Biochemist: The target is from the transposon Tf2-12 polyprotein of Ceratobasidium sp. AG-Ba: MQPTVPAVWVKLTKPDKFDGKKDKSTMFKVAITQYLRTTYPGISDDDKIAFIILYLDGKALKWIEPHMEHDVLRQVVPWLPNINLFWAKFKKRFGEIDQATKALKKLKPLKQKSSVQDYVTEFQSLAAYVNYDDLALCNMFYKGLKDKIKMAMLSQMFDVKDNPTTGQMVVDRALLINQHLEQFSEQSIFKNKNTSLSSN

The starting design is a 74-residue minibinder: PRRPVNLTFALRAWRRLDEDGDDDVDALELILHLEELLQSGLISDDYDDEEEADANVSRALARFRRARAARRAQ

Predicted complex (target, then binder):
């Protein structure tokens, strides 16, 4: 009588095949790992990797095919029989840049294009994911402002490099300056319309 | 430490099962059974051309399906 694999676990949904789309690579690894842990927790790395390869399609299959041929013929692919090294190579080819790195790539070139409010919103959403200290973020935020806002901050003797200055203080000051500039523009329009106010 | 199954052979067998509509088969079940059959000498994953490859795959799948049917009858 052949020993049966224990069916102590509920039957899991089979993993979806992976065709090389980078935004699906993390989900694929998670699904495979969970499935193998639950179904056959003690299998060898070779068997895990064979399973993974059977679920590769499209660009992912085309990526692994040359390495499969080399492994059979000459054993020149040392990462292929090691699950940890396999996943490292997989991540290098199909992994998304982590969220902090993605945010930093967008944050460094970020500049105010229109309103201060829009700039603040985008800057803060990206800054939440990066591991920079407050002083570095303050400097980056300030440098990305339009010159009009920067000049107004200077005229108020506001220095983003002062020791007690926080990122929130810089953001709040930029928003306040923008608000005041809008008020002055509205008042200037009203004054031009009423240039001959009566003397009383 | 048994010899791992030829990956190209396993892929050919897996694709054949998919074409035949055997969607109840677990890929790991296939891999493990192919390795048992290789270890016992009942099948070969070594071949010189496509015709021999197809014959070896067909022989392996016939044995796999027979063993699987017996296990499911338990």
């Amino acid at each position: 009588m052949q020993p049966t694999v224990p069916a102590v676990w509920v039957k899991l949904t089979k993993p979806d095949k992976f065709d090389g789309k980078k935004d699906k690579s993390t989900m694929f690894k998670v699904a495979i790992t969970q499935y193998l842990r639950t179904t056959y927790p003690g299998i060898s790395d070779d068997d895990k990797i064979a399973f993974i390869i059977l679920y590769l399609d499209g660009k992912a299959l085309k990526w692994i095919e040359p390495h499969m041929e080399h492994d059979v013929l000459r054993q020149v692919v040392p990462w292929l029989p090691n699950i940890n090294l396999f996943w490292a190579k997989f991540k290098k080819r199909f992994g998304e840049i982590d969220q902090a790195t993605k945010a930093l790539k967008k944050l460094k070139p970020l500049k105010q294009k229109s309103s201060v409010q829009d700039y603040v919103t985008e800057f803060q959403s990206l800054a939440a994911y990066v591991n920079y200290d407050d002083l570095a973020l303050c400097n980056m935020f300030y440098k990305g402002l339009k010159d009009k806002i920067k000049m107004a901050m200077l005229s108020q003797m506001f220095d983003v490099k002062d020791n007690p200055t926080t990122g929130q203080m810089v953001v709040d000051r930029a928003l306040l300056i923008n608000q005041h500039l809008e008020q002055f523009s509205e008042q200037s329009i009203f004054k031009n319309k009423n240039t001959s106010l009566s003397s009383n | 430490p048994r010899r791992p199954v030829n990956l190209t052979f396993a892929l050919r067998a897996w694709r054949r099962l998919d074409e035949d509509g055997d969607d109840d088969v677990d890929a790991l079940e296939l891999i493990l059974h192919l390795e048992e059959l290789l270890q016992s000498g009942l099948i070969s994953d070594d071949y010189d051309d496509e015709e021999e490859a197809d014959a070896n795959v067909s022989r392996a799948l016939a044995r796999f399906r027979r063993a699987r049917a017996a296990r499911r009858a338990q």

How does it sit?

Structural biologist: Every structure and outcome here is a computational prediction, with no assay behind it. The binder's first helix lays L7, L11 and W14 against the target's A50, I53, L54, Y55 and M68. Its second brings A27, L28 and I31 to a surface including the target's Y40, I43, F51 and L54.

Biochemist: Binder R15 lies near the target's like-charged K17, and L28 touches its Y40, I43 and F51. Any binding benefit from R15K with L28F?

Structural biologist: None. The pair is a large predicted liability, with no reliable placement. Lysine keeps the charge, while phenylalanine adds a rigid ring that may fit poorly, but either could be responsible.

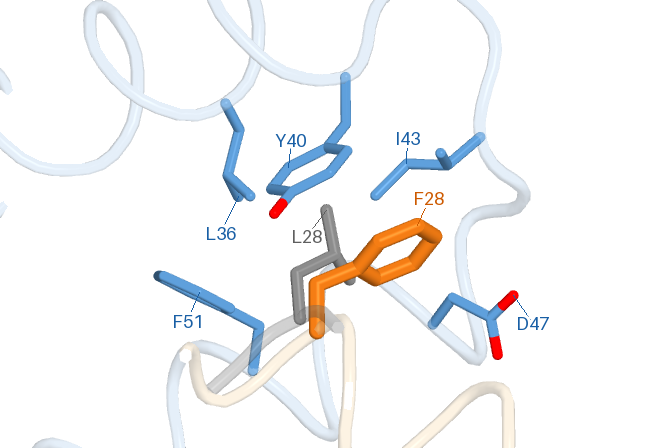
L28F near target Y40, I43 and F51, with the old side chain gray, the new one orange and target residues blue. In every panel, a dashed line is a polar contact in that particular model; the discussion ignores those that don't recur across predictions.

Biochemist: Binder R2 forms a salt bridge with target D47, and I31 rests on target A50, F51 and L54. Does R2N with I31Y improve binding, or is it a liability?

Structural biologist: It's a severe predicted liability, leaving the pose uncertain. Asparagine cannot make that salt bridge, and tyrosine may crowd the site.

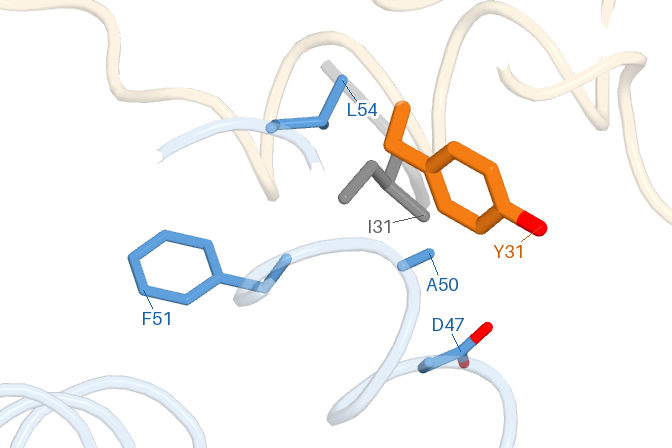
I31Y beside target D47, A50, F51 and L54.

Biochemist: If you tried L28N alone, replacing the leucine against target Y40, I43 and F51, what would you anticipate?

Structural biologist: A steep decline in predicted binding, without a dependable pose. A small polar amide probably cannot replace leucine against these hydrophobic side chains.

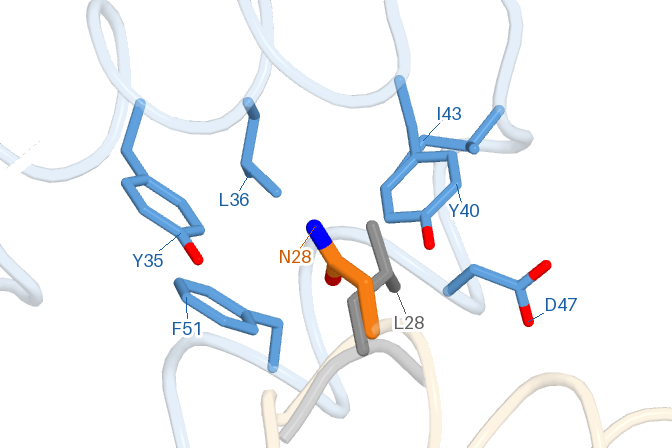
L28N laid onto the baseline pose, near target Y40, I43 and F51.

Biochemist: Binder L7 contacts target A50, I53 and M68, while E35 sits near the target's similarly negative D47. Does the L7I, E35V mutant show enhanced affinity over the baseline?

Structural biologist: No, predicted affinity is greatly diminished, and the placement is unresolved. Both substitutions put beta-branched residues into helices, which may outweigh removing a repulsion.

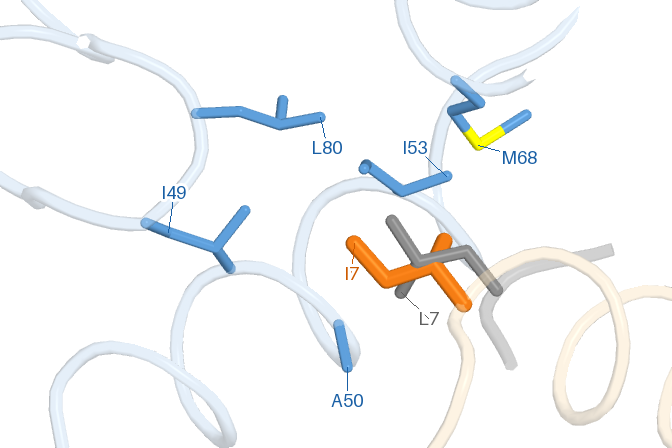
L7I beside target A50, I53 and M68.

Biochemist: Any benefit from L7W at that same patch, plus V25Q, where the binder's loop backbone hydrogen-bonds to target K14?

Structural biologist: No predicted benefit, no harm, so the baseline stays. W7 touches target I49, A50, I53 and L80 and hydrogen-bonds to the backbone of D46, but leaves M68. Q25 keeps the backbone bond, which needs no particular side chain.

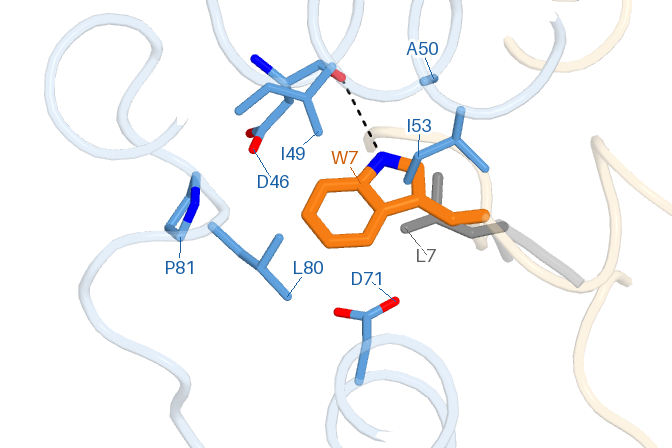
L7W among target D46, I49, A50, I53 and L80.

Biochemist: Binder A10 only grazes target L54. Does A10L improve binding, or is it a liability?

Structural biologist: It improves predicted binding and becomes the baseline. L10 reaches target A50 and L54, probably filling hydrophobic space that alanine leaves empty. Binder L11 loosens its contact with L54, and R15 is no longer close to target K17.

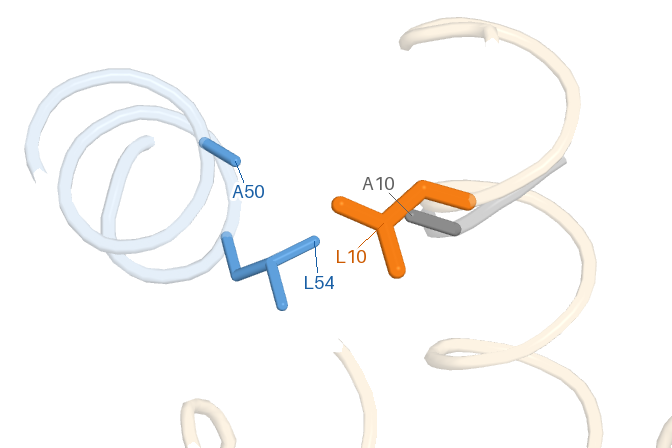
A10L beside target A50 and L54.

Biochemist: Binder D26 now hydrogen-bonds to target Y35 and Y40, and L32 brushes target D47. What would you anticipate from D26I with L32I?

Structural biologist: Essentially no predicted change, and neither is kept. I26 contacts target W9, while I32 meets target Y40 as binder L28 leaves it. New packing may offset the lost hydrogen bonds.

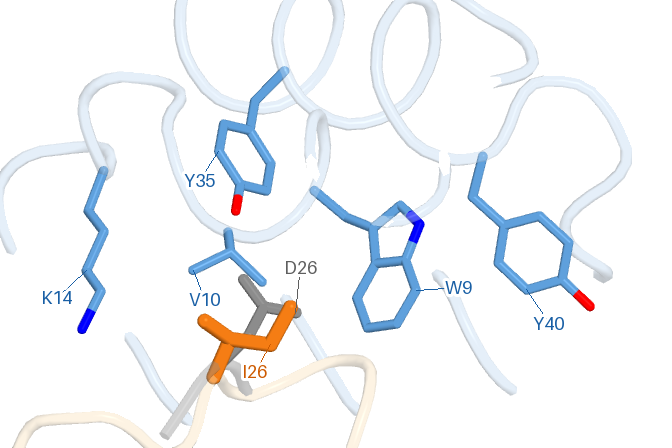
D26I near target W9, Y35 and Y40.

Biochemist: Binder L10 covers target A50 and L54, and E35 still neighbors target D47. Does L10W with E35N enhance affinity?

Structural biologist: No, predicted affinity falls sharply, with no trustworthy pose. Tryptophan may overfill the space that suits leucine, though E35N could contribute.

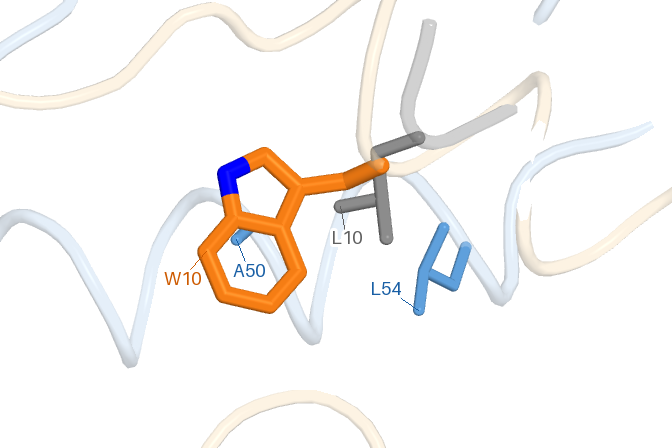
L10W beside target A50 and L54.

Biochemist: Binder L28 currently touches target L36, Y40, I43 and F51. Any benefit from L28E?

Structural biologist: None. It's a major predicted liability, and the binder has no clear placement. Burying a carboxylate in this hydrophobic patch, near the target's acidic D47, is probably costly.

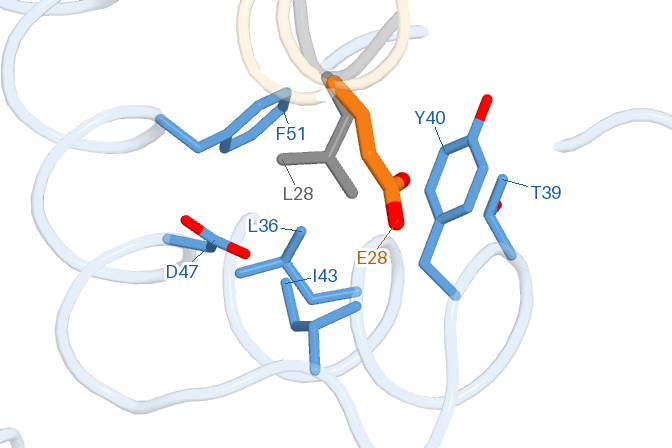
L28E laid onto the baseline pose, near target L36, Y40, D47 and F51.

Biochemist: Binder I31 spans target D47, A50, F51 and L54, with E35 near D47. Is I31V with E35K an improvement or a liability?

Structural biologist: A large predicted liability. K35 makes a salt bridge with target D47, but V31 loses F51 and L54. That lost packing probably matters more than the new charge pair.

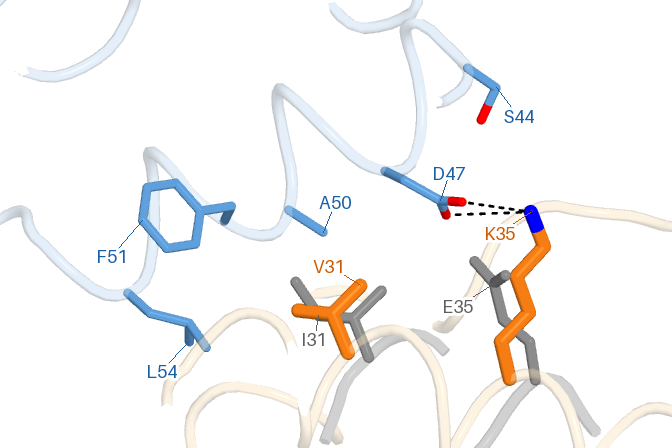
I31V and E35K near target D47, A50, F51 and L54.

Biochemist: Binder L7 meets target A50, I53, M68 and L80, and R15 now pairs with target E65. What would you expect from L7M with R15L?

Structural biologist: A steep predicted decline, with the pose in doubt. Since position 7 accepts tryptophan in another mutant, I suspect the lost salt bridge, but cannot separate the substitutions.

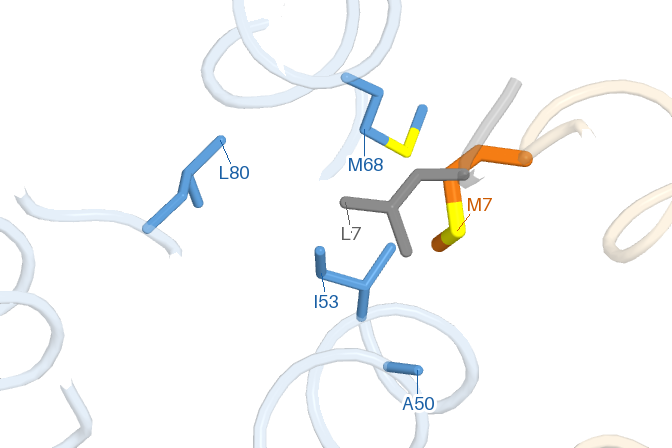
L7M among target A50, I53, M68 and L80.

Biochemist: Binder A27 touches target F51, and I31 covers target D47, A50, F51 and L54. Does A27L with I31R enhance affinity?

Structural biologist: No, modelled affinity is much diminished, with no convincing placement. Leucine may crowd F51, and arginine brings charge onto a largely hydrophobic surface.

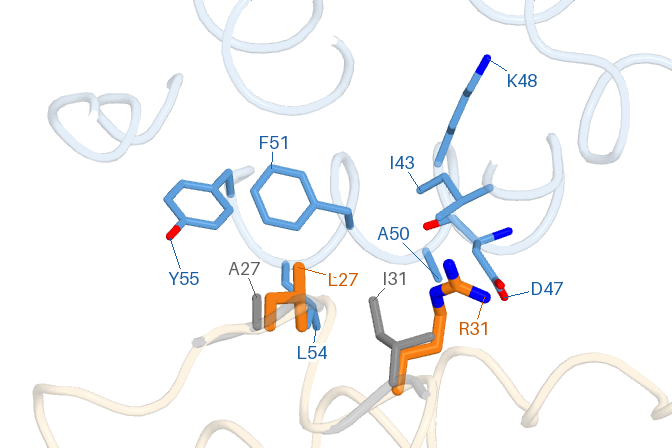
A27L and I31R laid onto the baseline pose, near target D47, A50, F51 and L54.

Biochemist: Binder D24 skims target K14, and L28 sits against target L36, Y40, I43 and F51. Any benefit from D24G with L28W?

Structural biologist: None; predicted binding is far worse. G24 has no stable contact, and W28 trades target L36 for D47, keeping the rest. The contacts don't explain the drop; ring bulk or a floppier loop might.

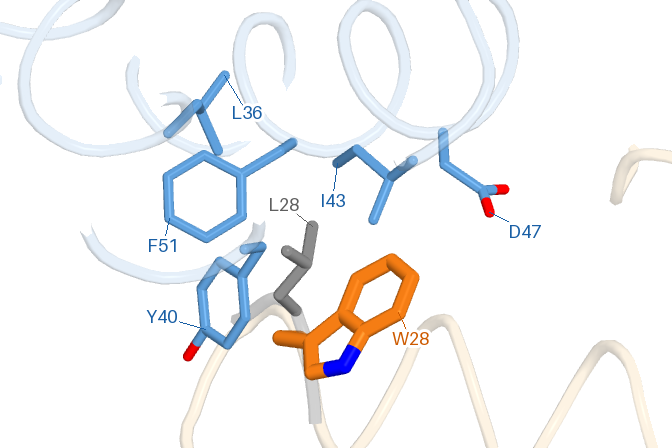
L28W among target L36, Y40, I43, D47 and F51.

Biochemist: With binder A27 against target F51 and E35 near target D47, does A27M with E35R help or hurt?

Structural biologist: It hurts predicted binding badly, and no credible pose emerges. Arginine ought to complement D47, so crowding at 27 is plausible, although every mutant altering E35 also fares poorly.

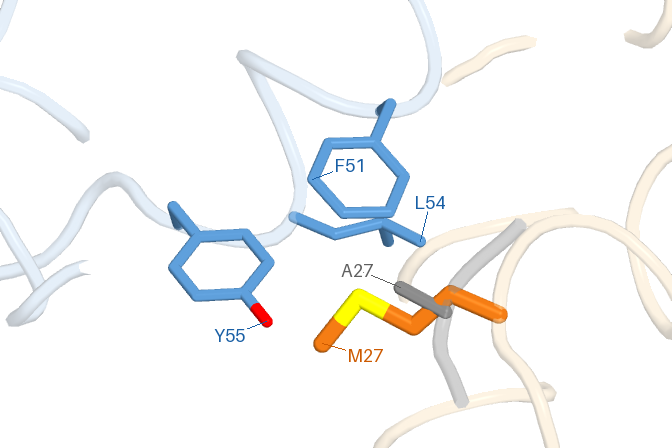
A27M beside target F51, L54 and Y55.

Biochemist: Binder L11 lightly touches target L54, L61 and M68, while I31 lies across target D47, A50, F51 and L54. What would you anticipate from L11I with I31L?

Structural biologist: A large predicted decline. I11 contacts target I53 and M68, but L31 loses F51 and L54, just as valine does. Isoleucine's shape seems to matter at 31, beyond its hydrophobicity.

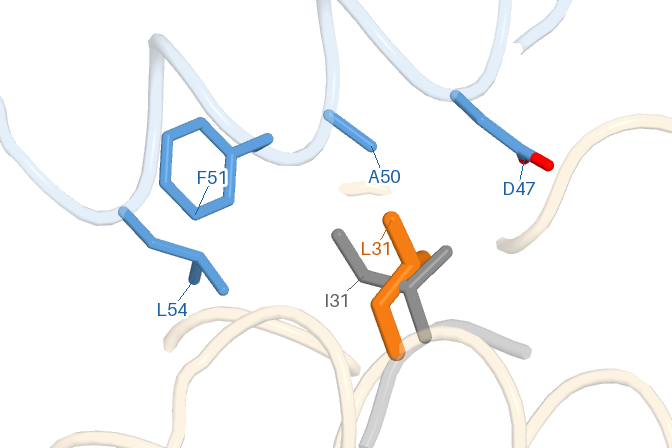
I31L near target D47, A50, F51 and L54.

Biochemist: Binder L10 contacts target A50 and L54, and R15 bridges to target E65. Does L10M with R15Y enhance affinity?

Structural biologist: No, predicted affinity is diminished. M10 keeps only L54, and Y15 gives up the salt bridge for glancing contact with target L56 and L61. Either loss could account for it.

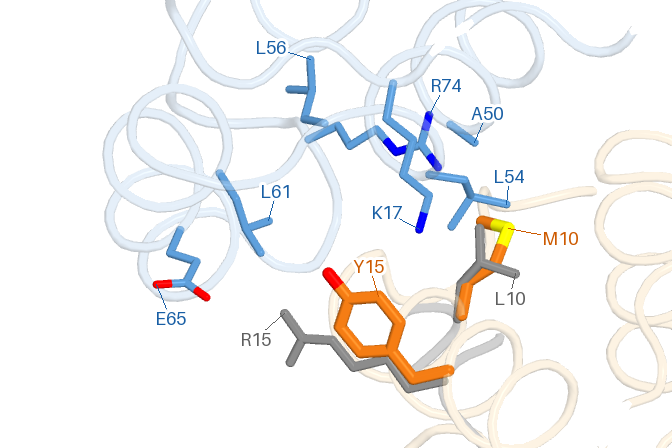
L10M and R15Y near target A50, L54, L56, L61 and E65.

Biochemist: Binder L28 rests on target L36, Y40, I43 and F51, while E50, in the binder's third helix, has no lasting target contact. Any benefit from L28M with E50D?

Structural biologist: Yes, a predicted benefit, and both are kept. M28 touches target Y40, I43, D47 and F51, and D50 stays off the interface. Tryptophan touches the same residues, so methionine's slim flexibility may be the advantage, though E50D's share is unknown.

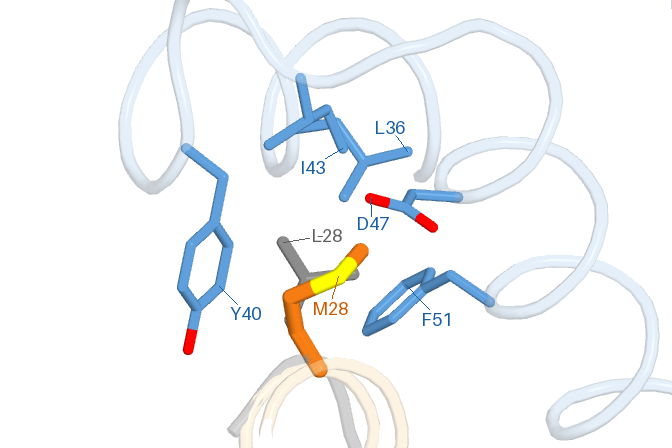
L28M among target L36, Y40, I43, D47 and F51.

Biochemist: Which design is best overall?

Structural biologist: The one carrying A10L, L28M and E50D, with a confidently modelled interface and far better predicted binding than the start: PRRPVNLTFLLRAWRRLDEDGDDDVDAMELILHLEELLQSGLISDDYDDDEEADANVSRALARFRRARAARRAQ

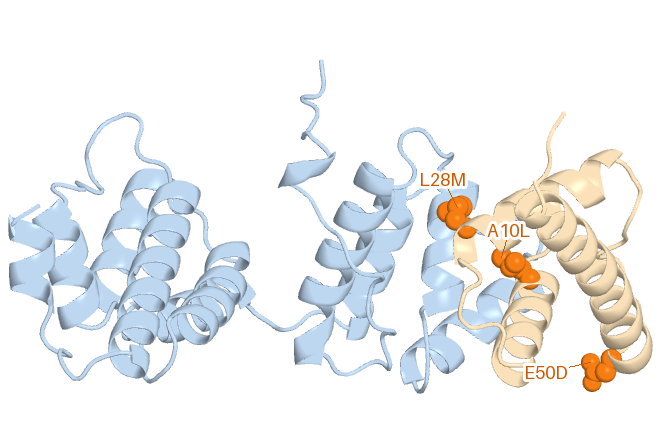
The final complex, with the target pale blue, the binder pale orange and side chains differing from the start as orange spheres.

Biochemist: So what does this target want?

Structural biologist: The predictions favor well-fitted hydrophobic side chains over its A50, F51 and L54: leucine at binder position 10, isoleucine at 31 and probably a small residue at 27. Position 28 suits methionine or leucine against target Y40, I43 and F51. Position 7 takes leucine or apparently tryptophan, and W14 stays against target L54 throughout the baselines.

Around that core, they favor keeping binder R2 paired with target D47 and R15 with target E65, while D26's hydrogen bonds look replaceable. Avoid short polar or acidic residues at 28, and probably rings at 10, 28 and 31. Relieving the repulsion at binder E35 never pays off here, but it always comes with another substitution, so that question stays open.